Scientist: The target is a cupredoxin domain-containing protein from an unclassified Nonomuraea, possibly just one domain of it.

Target sequence: MINVTVNEFSFVIAKRDLAAGTYTFMIDNVGSAPHAMALEGPAVGTQQSDVVDGGKQTEWTVTLQAGTYEVWCPVGNHRAQGMETTLTVK

Starting antibody Fv, heavy (HC) and light (LC) chains each numbered sequentially: VH: EVQLVESGGGLVQPGGSLRLSCAASGFTISSYNIHWVRQAPGKGLEWVARIVPGDDLTNYADSVKGRFTISADTSKNTAYLQMNSLRAEDTAVYYCARFLTTRSSGGLGYWGQGTLVTVSS VL: DIQMTQSPSSLSASVGDRVTITCRASQDIYWALAWYQQKPGKAPKLLIYSADRLQSGVPSRFSGSGSGTDFTLTISSLQPEDFATYYCQQKLRESYTFGQGTKVEIK

The predicted pose of the binder on its target:
Amino acid sequence: MINVTVNEFSFVIAKRDLAAGTYTFMIDNVGSAPHAMALEGPAVGTQQSDVVDGGKQTEWTVTLQAGTYEVWCPVGNHRAQGMETTLTVK
Amino acid sequence: EVQLVESGGGLVQPGGSLRLSCAASGFTISSYNIHWVRQAPGKGLEWVARIVPGDDLTNYADSVKGRFTISADTSKNTAYLQMNSLRAEDTAVYYCARFLTTRSSGGLGYWGQGTLVTVSS
Amino acid sequence: DIQMTQSPSSLSASVGDRVTITCRASQDIYWALAWYQQKPGKAPKLLIYSADRLQSGVPSRFSGSGSGTDFTLTISSLQPEDFATYYCQQKLRESYTFGQGTKVEIK
């Protein structure tokens, strides 16, 4: 299980480097706006979590192969506001 | 060039009100986190409030909730801090600052020069 | 709120010394930490973001390390212009709490 803290407009993923495998992301929205976690990698098309309202949490289980993943919030214009990061899987 | 210029500080009696301004240039404030941070004389930094203009998304430190209101006028590219029910402990230099817009968590990368607020009888 | 505790509160060191300043969070903030330098009469200046990333224009003698609850700012070879107060700040939670500061004095 990996904690992901989101707000306006950041992702803090507890670990920035992972081994390949299956992970449950615990997404904690500590902000006021709705947010979601989307990711895309070389071997995997775009996947995303449910939308998480402000003050709420959700779990999201994903299997990750080796590669570099783009991670962002797909809600509204949040990505353009800087709500994105990368995740390295080895 | 990104600049932030605070104004509106001064001497005010306890219980009084004051409005601070943060005039921005070199960027459009509508898309950025704008923060107020204060520093009492001889003391450390204390976060006060932030706004994302356009969405009216605001957050406040517990010490100022219900007394301070952060706002913005995007047509003037200016943020404001309305301070009501002022107390002696609100005496400080007030800075406005802009969060870095990076792909990951950044810090407050741009700061104004500060404006002094003194709350005294 | 997340409390941020810095130590020491002040220190004196000679030019060329290696200086370390620590910051402890009351709960896990992962890597969501920034370090600032403030000289008397001036606004703070961002040095380090994301625990260990050097801000553009900051000399390479500054470095950050740590994750979770324990963080360190290191100045590898102290220079006269490094006389200042240093602050950490957590950015995980919306209270954006600062540490109390560490004053560095040059002998």
């Amino acid at each position: 299980m990996i904690n992901v803290t989101v707000n306006e407009f950041s992702f803090v993923i507890a670990k920035r480097d992972l081994a390949a495998g299956t992970y449950t992301f615990m997404i904690d929205n500590v902000g006021s706006a709705p947010h979601a976690m989307a990711l895309e990698g070389p071997a995997v098309g775009t996947q995303q979590s449910d939308v998480v309202d402000g003050g709420k949490q959700t779990e999201w289980t994903v299997t990750l192969q080796a590669g570099t993943y783009e991670v962002w919030c797909p809600v509204g214009n949040h990505r353009a506001q800087g709500m994105e990061t990368t995740l390295t899987v080895k | 060039e990104v600049q932030l210029v605070e104004s509106g500080g001064g001497l005010v009696q306890p219980g009084g009100s004051l409005r601070l301004s943060c005039a921005a240039s070199g960027f459009t404030i509508s898309s950025y986190n704008i923060h107020w941070v204060r520093q009492a004389p001889g003391k450390g930094l204390e976060w006060v409030a932030r706004i994302v203009p356009g969405d009216d998304l605001t957050n406040y430190a517990d010490s100022v909730k219900g007394r301070f209101t952060i706002s913005a006028d995007t047509s003037k590219n200016t943020a404001y801090l309305q301070m009501n029910s002022l107390r002696a402990e609100d005496t400080a230099v007030y800075y406005c600052a802009r969060f870095l817009t990076t792909r990951s968590s950044g810090g407050l990368g741009y700061w104004g020069q500060g404006t002094l607020v003194t709350v005294s009888s | 709120d997340i409390q941020m505790t810095q130590s020491p509160s002040s220190l004196s060191a000679s030019v060329g010394d290696r200086v370390t300043i620590t910051c402890r969070a009351s709960q896990d903030i992962y890597w969501a930490l920034a370090w600032y330098q403030q000289k008397p009469g001036k606004a703070p200046k961002l040095l380090i973001y994301s625990a260990d990333r050097l801000q553009s224009g900051v000399p390479s003698r500054f470095s950050g390390s740590g994750s979770g609850t324990d963080f360190t700012l290191t100045i590898s070879s102290l220079q006269p212009e490094d006389f200042a107060t240093y602050y950490c700040q957590q950015k995980l939670r919306e209270s954006y709490t600062f540490g109390q500061g560490t004053k560095v004095e040059i002998k």

All structures and binding effects here are computed, not measured.

Gain, loss or no change from HC Leu57→Ile/Ser104→Asp?

Colleague: A large predicted gain. HC Ile57 keeps leucine's packing on target Glu8 and adds Ser32. In CDR-H3, Ser104 only grazes the target, whereas Asp104 makes a backbone hydrogen bond with target Glu84 and another bond to Thr85, plausibly anchoring the loop. Neither mutation can be credited alone, and both enter the reference.

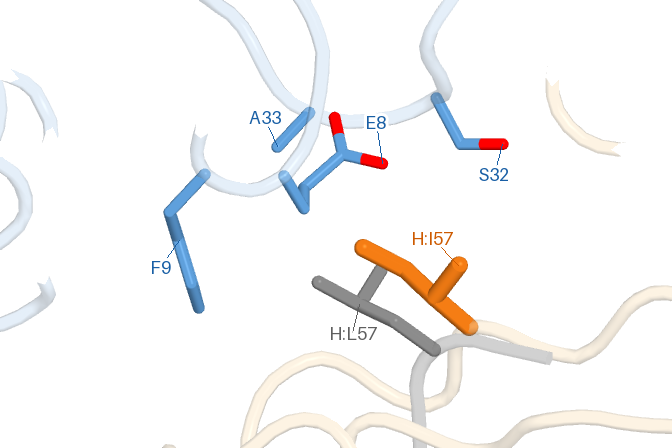
HC Leu57→Ile with target Glu8, Phe9, Ser32 and Ala33, showing the old side chain in gray, the new in orange and the target's residues in blue. Each close-up shows one of several predicted models, with close polar atoms joined by dashes; the text follows the consensus of the predictions, so the two can differ.

Scientist: What's the binding verdict on LC Asp52→Glu?

Colleague: Unfavorable: much weaker predicted binding. LC Asp52 in CDR-L2 forms a salt bridge with target Arg16. Glutamate keeps the charge, so its extra length may be the problem, but the candidate has no reliable docking arrangement to check.

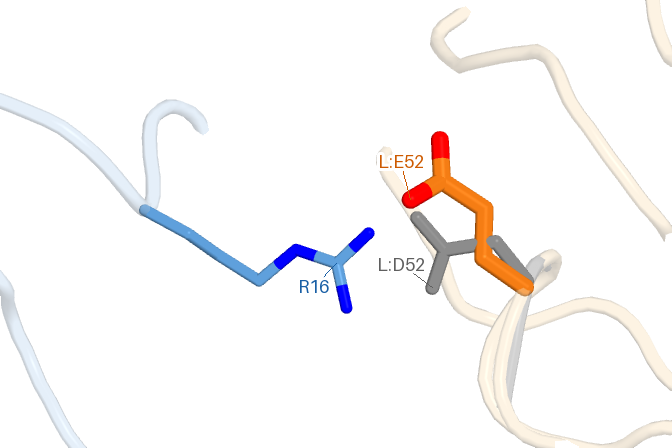
LC Asp52→Glu, laid onto the earlier pose, with target Arg16.

Scientist: Explain what HC Asn33→Ile/LC Leu92→Phe does to binding.

Colleague: It severely impairs predicted binding, and the complex cannot be modelled with confidence. HC Asn33 hydrogen-bonds to the backbone of target Glu8, which isoleucine's side chain cannot do. LC Leu92 rests against target Thr5 and Val12, where phenylalanine may be too bulky. Either could be responsible.

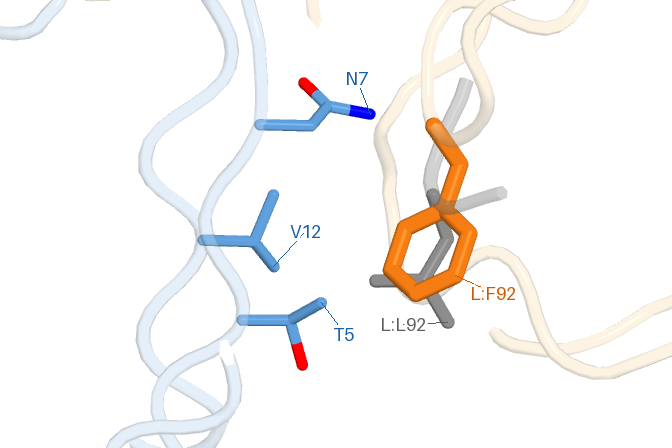
LC Leu92→Phe with target Thr5, Asn7 and Val12.

Scientist: Does LC Ser50→Gly make the binder stick better?

Colleague: No, predicted binding stays roughly where it is. A backbone hydrogen bond between LC Ser50 and target Arg16 gives way to a faint contact, apparently at little cost. The reference keeps serine.

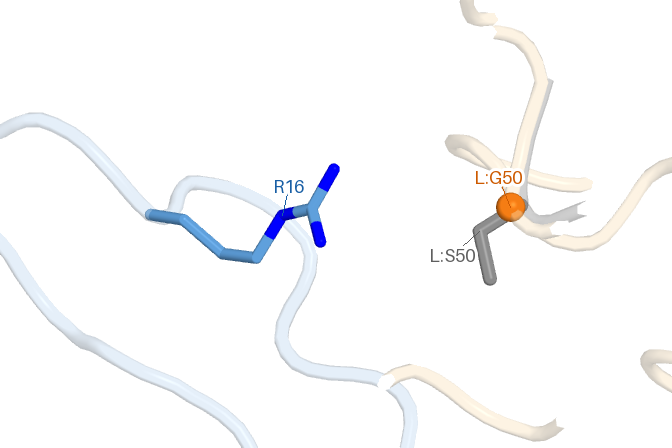
LC Ser50→Gly with target Arg16.

Scientist: Is HC Gly54→Ser a help, a hindrance, or neither?

Colleague: Neither, by prediction. HC Gly54 has no consistent contact, while serine hydrogen-bonds to target Gln81, and neighboring HC Asp55 reaches target Ala33 and His78. However, LC Tyr30 loses its hydrogen bond to target Asn3, perhaps offsetting this. The reference stands.

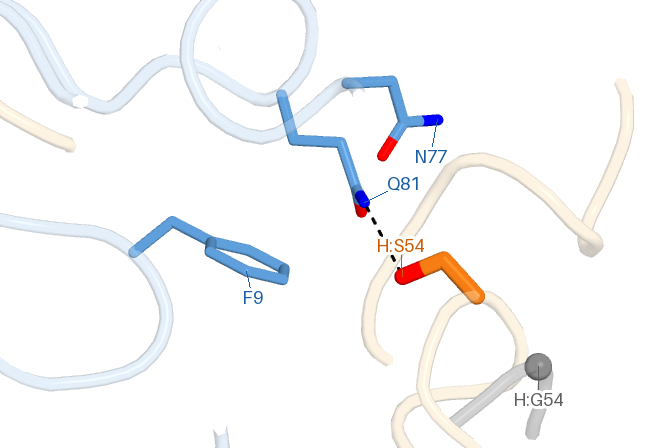
HC Gly54→Ser with target Phe9, Asn77 and Gln81.

Scientist: Gain, loss or no change from HC Ser105→Thr?

Colleague: A predicted loss. HC Ser105 brushes target Phe9, Ser10 and Gly82, and threonine makes no lasting contact. HC Arg103 also loses hydrogen bonds to target Thr85 and Thr86, and HC Asp104 its backbone bond to target Glu84. The branched side chain may shift CDR-H3 away from that strand.

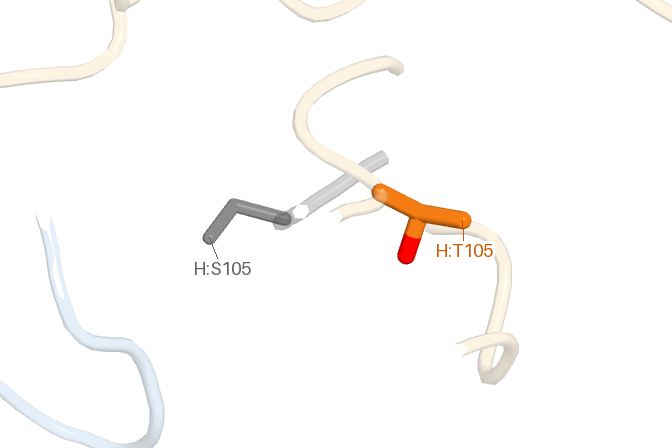
HC Ser105→Thr, with the old binder laid onto the new pose and no target residue close enough to draw.

Scientist: What's the verdict on LC Lys91→Tyr?

Colleague: Favorable: stronger predicted binding, so it joins the reference. LC Lys91 in CDR-L3 skims target Asn7 and Ser10, and tyrosine has no stable contact, so the benefit looks indirect. HC Arg50 and LC Tyr96 now hydrogen-bond to target Asn7, and LC Glu94 no longer sits near the like-charged target Glu8.

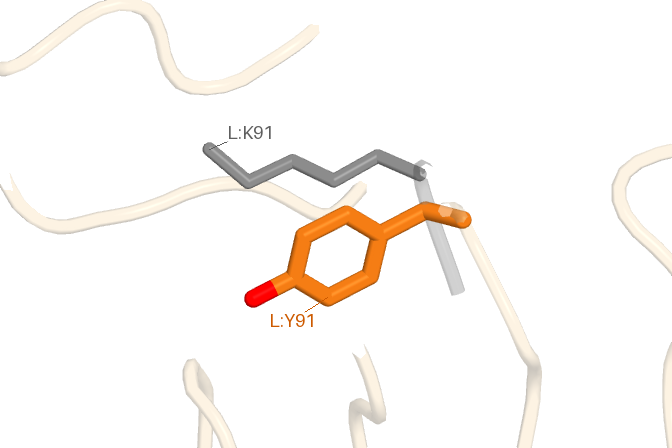
LC Lys91→Tyr, with no target residue close enough to draw.

Scientist: What does HC Arg50→Phe do to binding?

Colleague: It leaves predicted binding about unchanged and is not kept. HC Arg50 forms a salt bridge with target Glu8 and hydrogen-bonds to its backbone and to Asn7. Phenylalanine simply lies against Glu8. Packing may compensate, as may charged groups no longer having to shed water, but the contacts don't settle it.

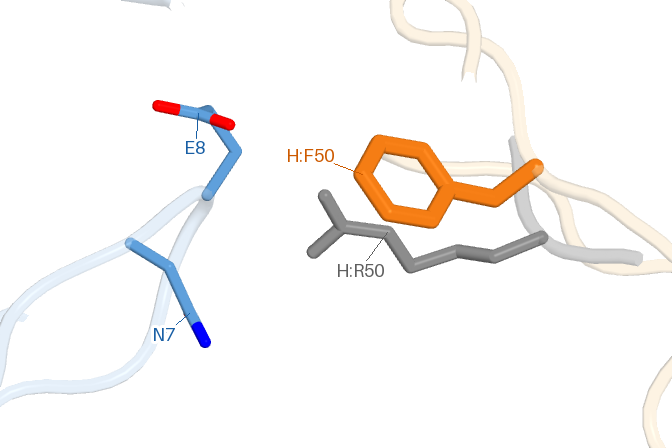
HC Arg50→Phe with target Asn7 and Glu8.

Scientist: Does LC Arg93→Met make it stick better?

Colleague: No, predicted binding is much worse. Both side chains lean on target Val30, but HC Arg50 and LC Tyr96 lose their hydrogen bonds to target Asn7, and LC Glu94 again approaches target Glu8. The arginine's positive charge may help organize this acidic neighborhood.

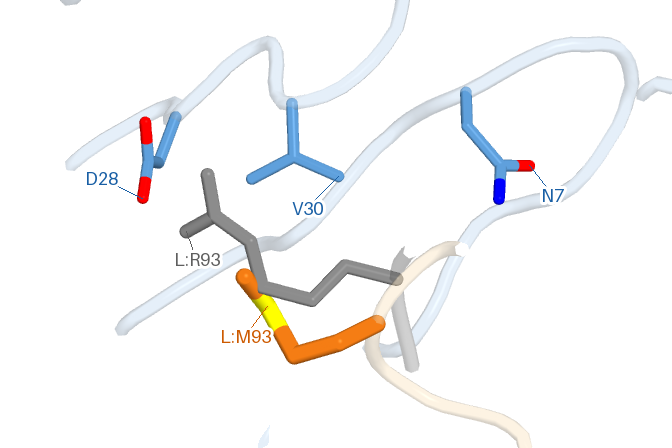
LC Arg93→Met with target Asn7, Asp28 and Val30.

Scientist: Your verdict on HC Thr101→Ile/LC Ala32→Phe: help, hindrance, or neither?

Colleague: A major predicted hindrance, leaving no trustworthy model of the complex. HC Thr101 lightly touches target Gly82, and LC Ala32 does the same at target Val12. There may be little room for larger side chains, though the two effects cannot be separated.

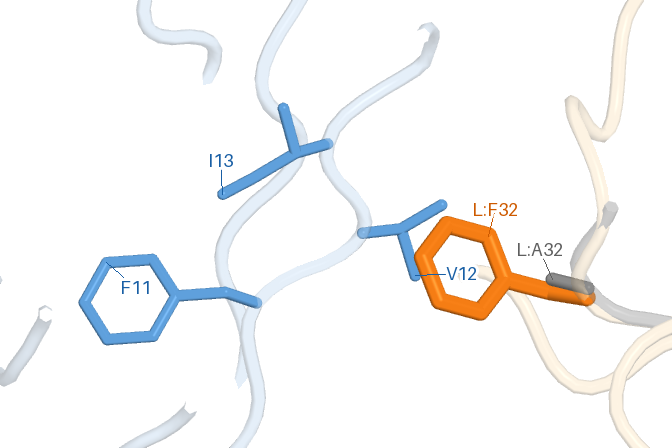
LC Ala32→Phe, laid onto the earlier pose, with target Phe11, Val12 and Ile13.

Scientist: Gain, loss or no change from HC Phe99→Tyr/LC Arg53→Ile?

Colleague: No real predicted change. HC Phe99 has no regular contact, and tyrosine only just reaches target Glu8, Phe9 and Ser10. LC Ile53 removes a positive charge near target Arg16, and LC Arg93 gains a salt bridge with target Asp28. The contacts don't explain why this fails to help, and neither mutation is kept.

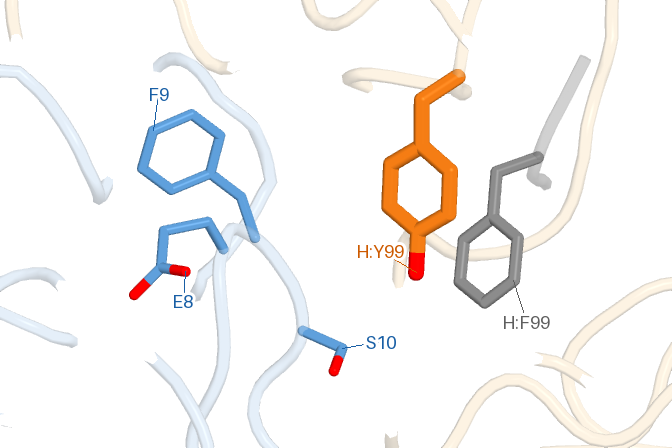
HC Phe99→Tyr with target Glu8, Phe9 and Ser10.

Scientist: What's the binding verdict on HC Asp55→Thr?

Colleague: Indifferent in the predictions, so aspartate stays. HC Asp55 grazes target Phe9 and Gln81, and threonine only Phe9. HC Arg50 loses its hydrogen bond to target Asn7, again suggesting that this particular bond is dispensable.

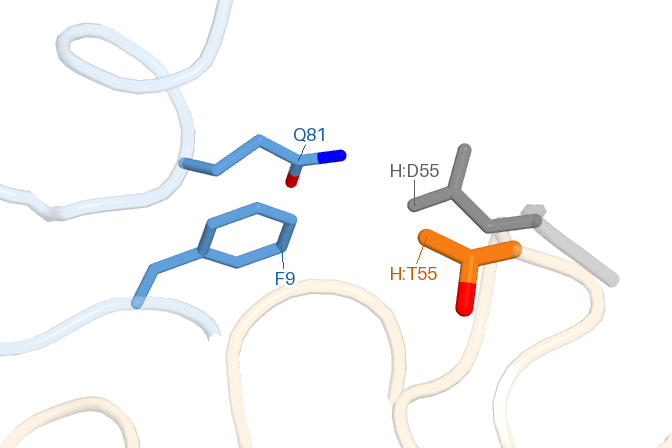
HC Asp55→Thr with target Phe9 and Gln81.

Scientist: Explain the effect of HC Ser31→Lys.

Colleague: Predicted binding is essentially unchanged. In CDR-H1, a slight contact with target Gln81 becomes a backbone hydrogen bond, and HC Ser105 gains one with target Gly82. Neither uses the lysine's charge, and the reference keeps serine.

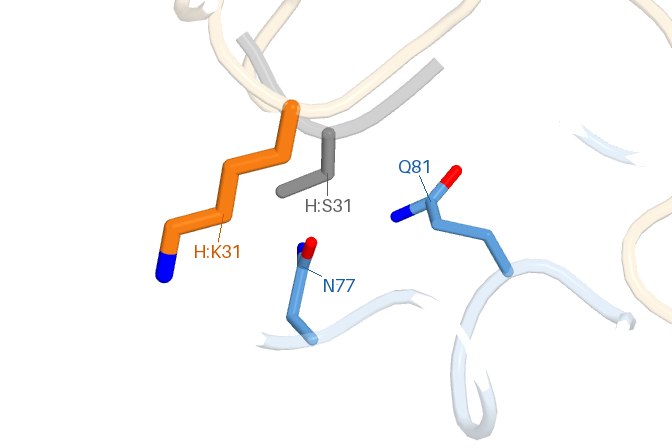
HC Ser31→Lys, with the old binder laid onto the new pose, beside target Asn77 and Gln81.

Scientist: Does LC Ser50→Gly make the current reference stick better?

Colleague: Yes, it improves predicted binding and is carried forward. The backbone hydrogen bond to target Arg16 disappears and glycine makes no consistent contact, so the contacts offer no explanation. This mutation was neutral before LC Tyr91 arrived, which could reflect that background or variation between predictions.

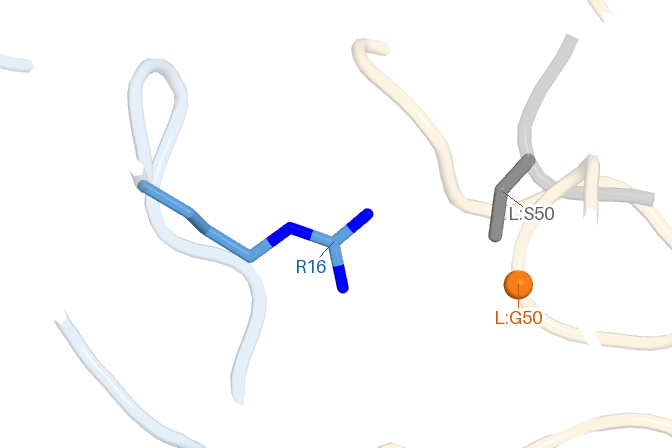
LC Ser50→Gly with target Arg16.

Scientist: Is HC Arg103→Gln/LC Leu92→Met a help, a hindrance, or neither?

Colleague: A large predicted hindrance. HC Gln103 packs against target Glu84 and Thr85, but lacks arginine's hydrogen bond to Thr86 and its positive charge beside Glu84. LC Met92 keeps leucine's contacts with target Thr5 and Asn7 but loses Val12. HC Arg50 and LC Tyr96 also release target Asn7. Either mutation could drive the loss.

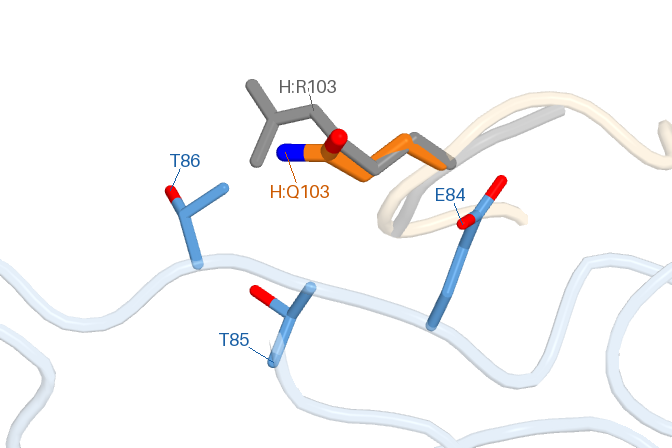
HC Arg103→Gln with target Glu84, Thr85 and Thr86.

Scientist: Gain, loss or no change from HC Asp55→Glu?

Colleague: No appreciable predicted change, so the reference stands. Aspartate just brushes target Phe9, while the longer glutamate hydrogen-bonds to target His78. With threonine also neutral, this looks like a tolerant edge position.

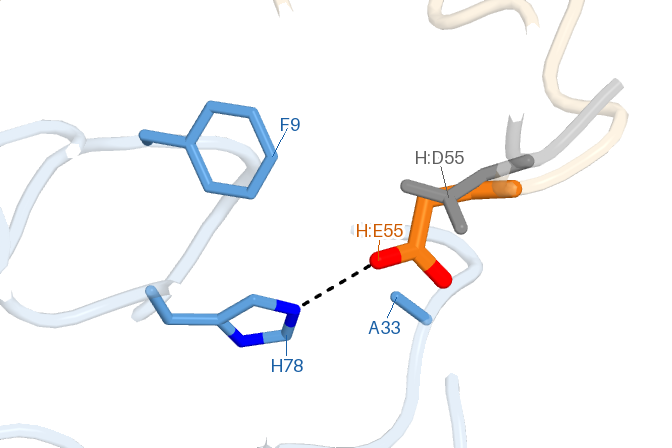
HC Asp55→Glu with target Phe9, Ala33 and His78.

Scientist: Which design comes out best overall?

Colleague: The one carrying HC Leu57→Ile/Ser104→Asp and LC Ser50→Gly/Lys91→Tyr. It is predicted to bind far better than the start, with a confidently modelled interface.

Final sequence: VH: EVQLVESGGGLVQPGGSLRLSCAASGFTISSYNIHWVRQAPGKGLEWVARIVPGDDITNYADSVKGRFTISADTSKNTAYLQMNSLRAEDTAVYYCARFLTTRDSGGLGYWGQGTLVTVSS VL: DIQMTQSPSSLSASVGDRVTITCRASQDIYWALAWYQQKPGKAPKLLIYGADRLQSGVPSRFSGSGSGTDFTLTISSLQPEDFATYYCQQYLRESYTFGQGTKVEIK

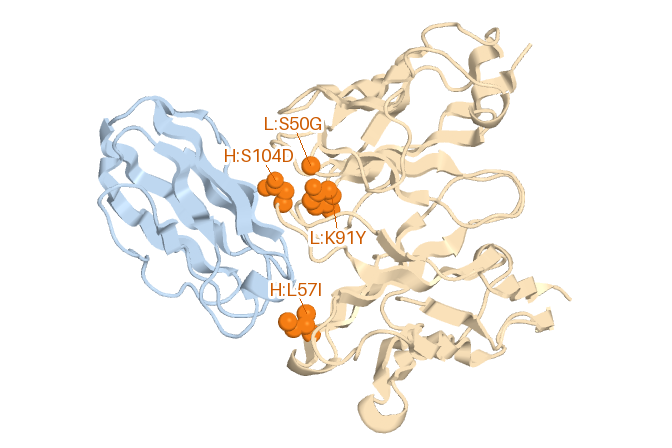
The whole final complex, with the target pale blue, the binder pale orange and side chains that differ from the start as orange spheres.

Scientist: So what does this target want from a binder?

Colleague: The predictions favor polar partners along target Glu84 to Thr86, supplied by HC Arg103 and Asp104, with a small serine at HC 105. In the final model, HC Asp104 also forms a salt bridge with target Arg16.

Around target Asn7 and Glu8, they favor hydrogen bonding from LC Tyr96 and HC Asn33, apparently supported by an aromatic at LC 91 and a positive charge at LC 93. HC Arg50 bonds here too, though phenylalanine is tolerated. Hydrophobic packing completes the interface: HC Val52 on target Phe9, HC Ile57 on target Glu8, Ser32 and Ala33, and LC Tyr30, Trp31 and Leu92 around target Val12. In this background, glycine is preferred at LC 50.

The predictions argue against glutamate at LC 52, threonine at HC 105 and methionine at LC 93. Changing HC 33, 101 or 103, or LC 32 or 92, looks risky, although those mutations appear only in pairs. Extra hydrogen bonds at the rim, from HC 31, 54 or 55, bring no clear predicted benefit.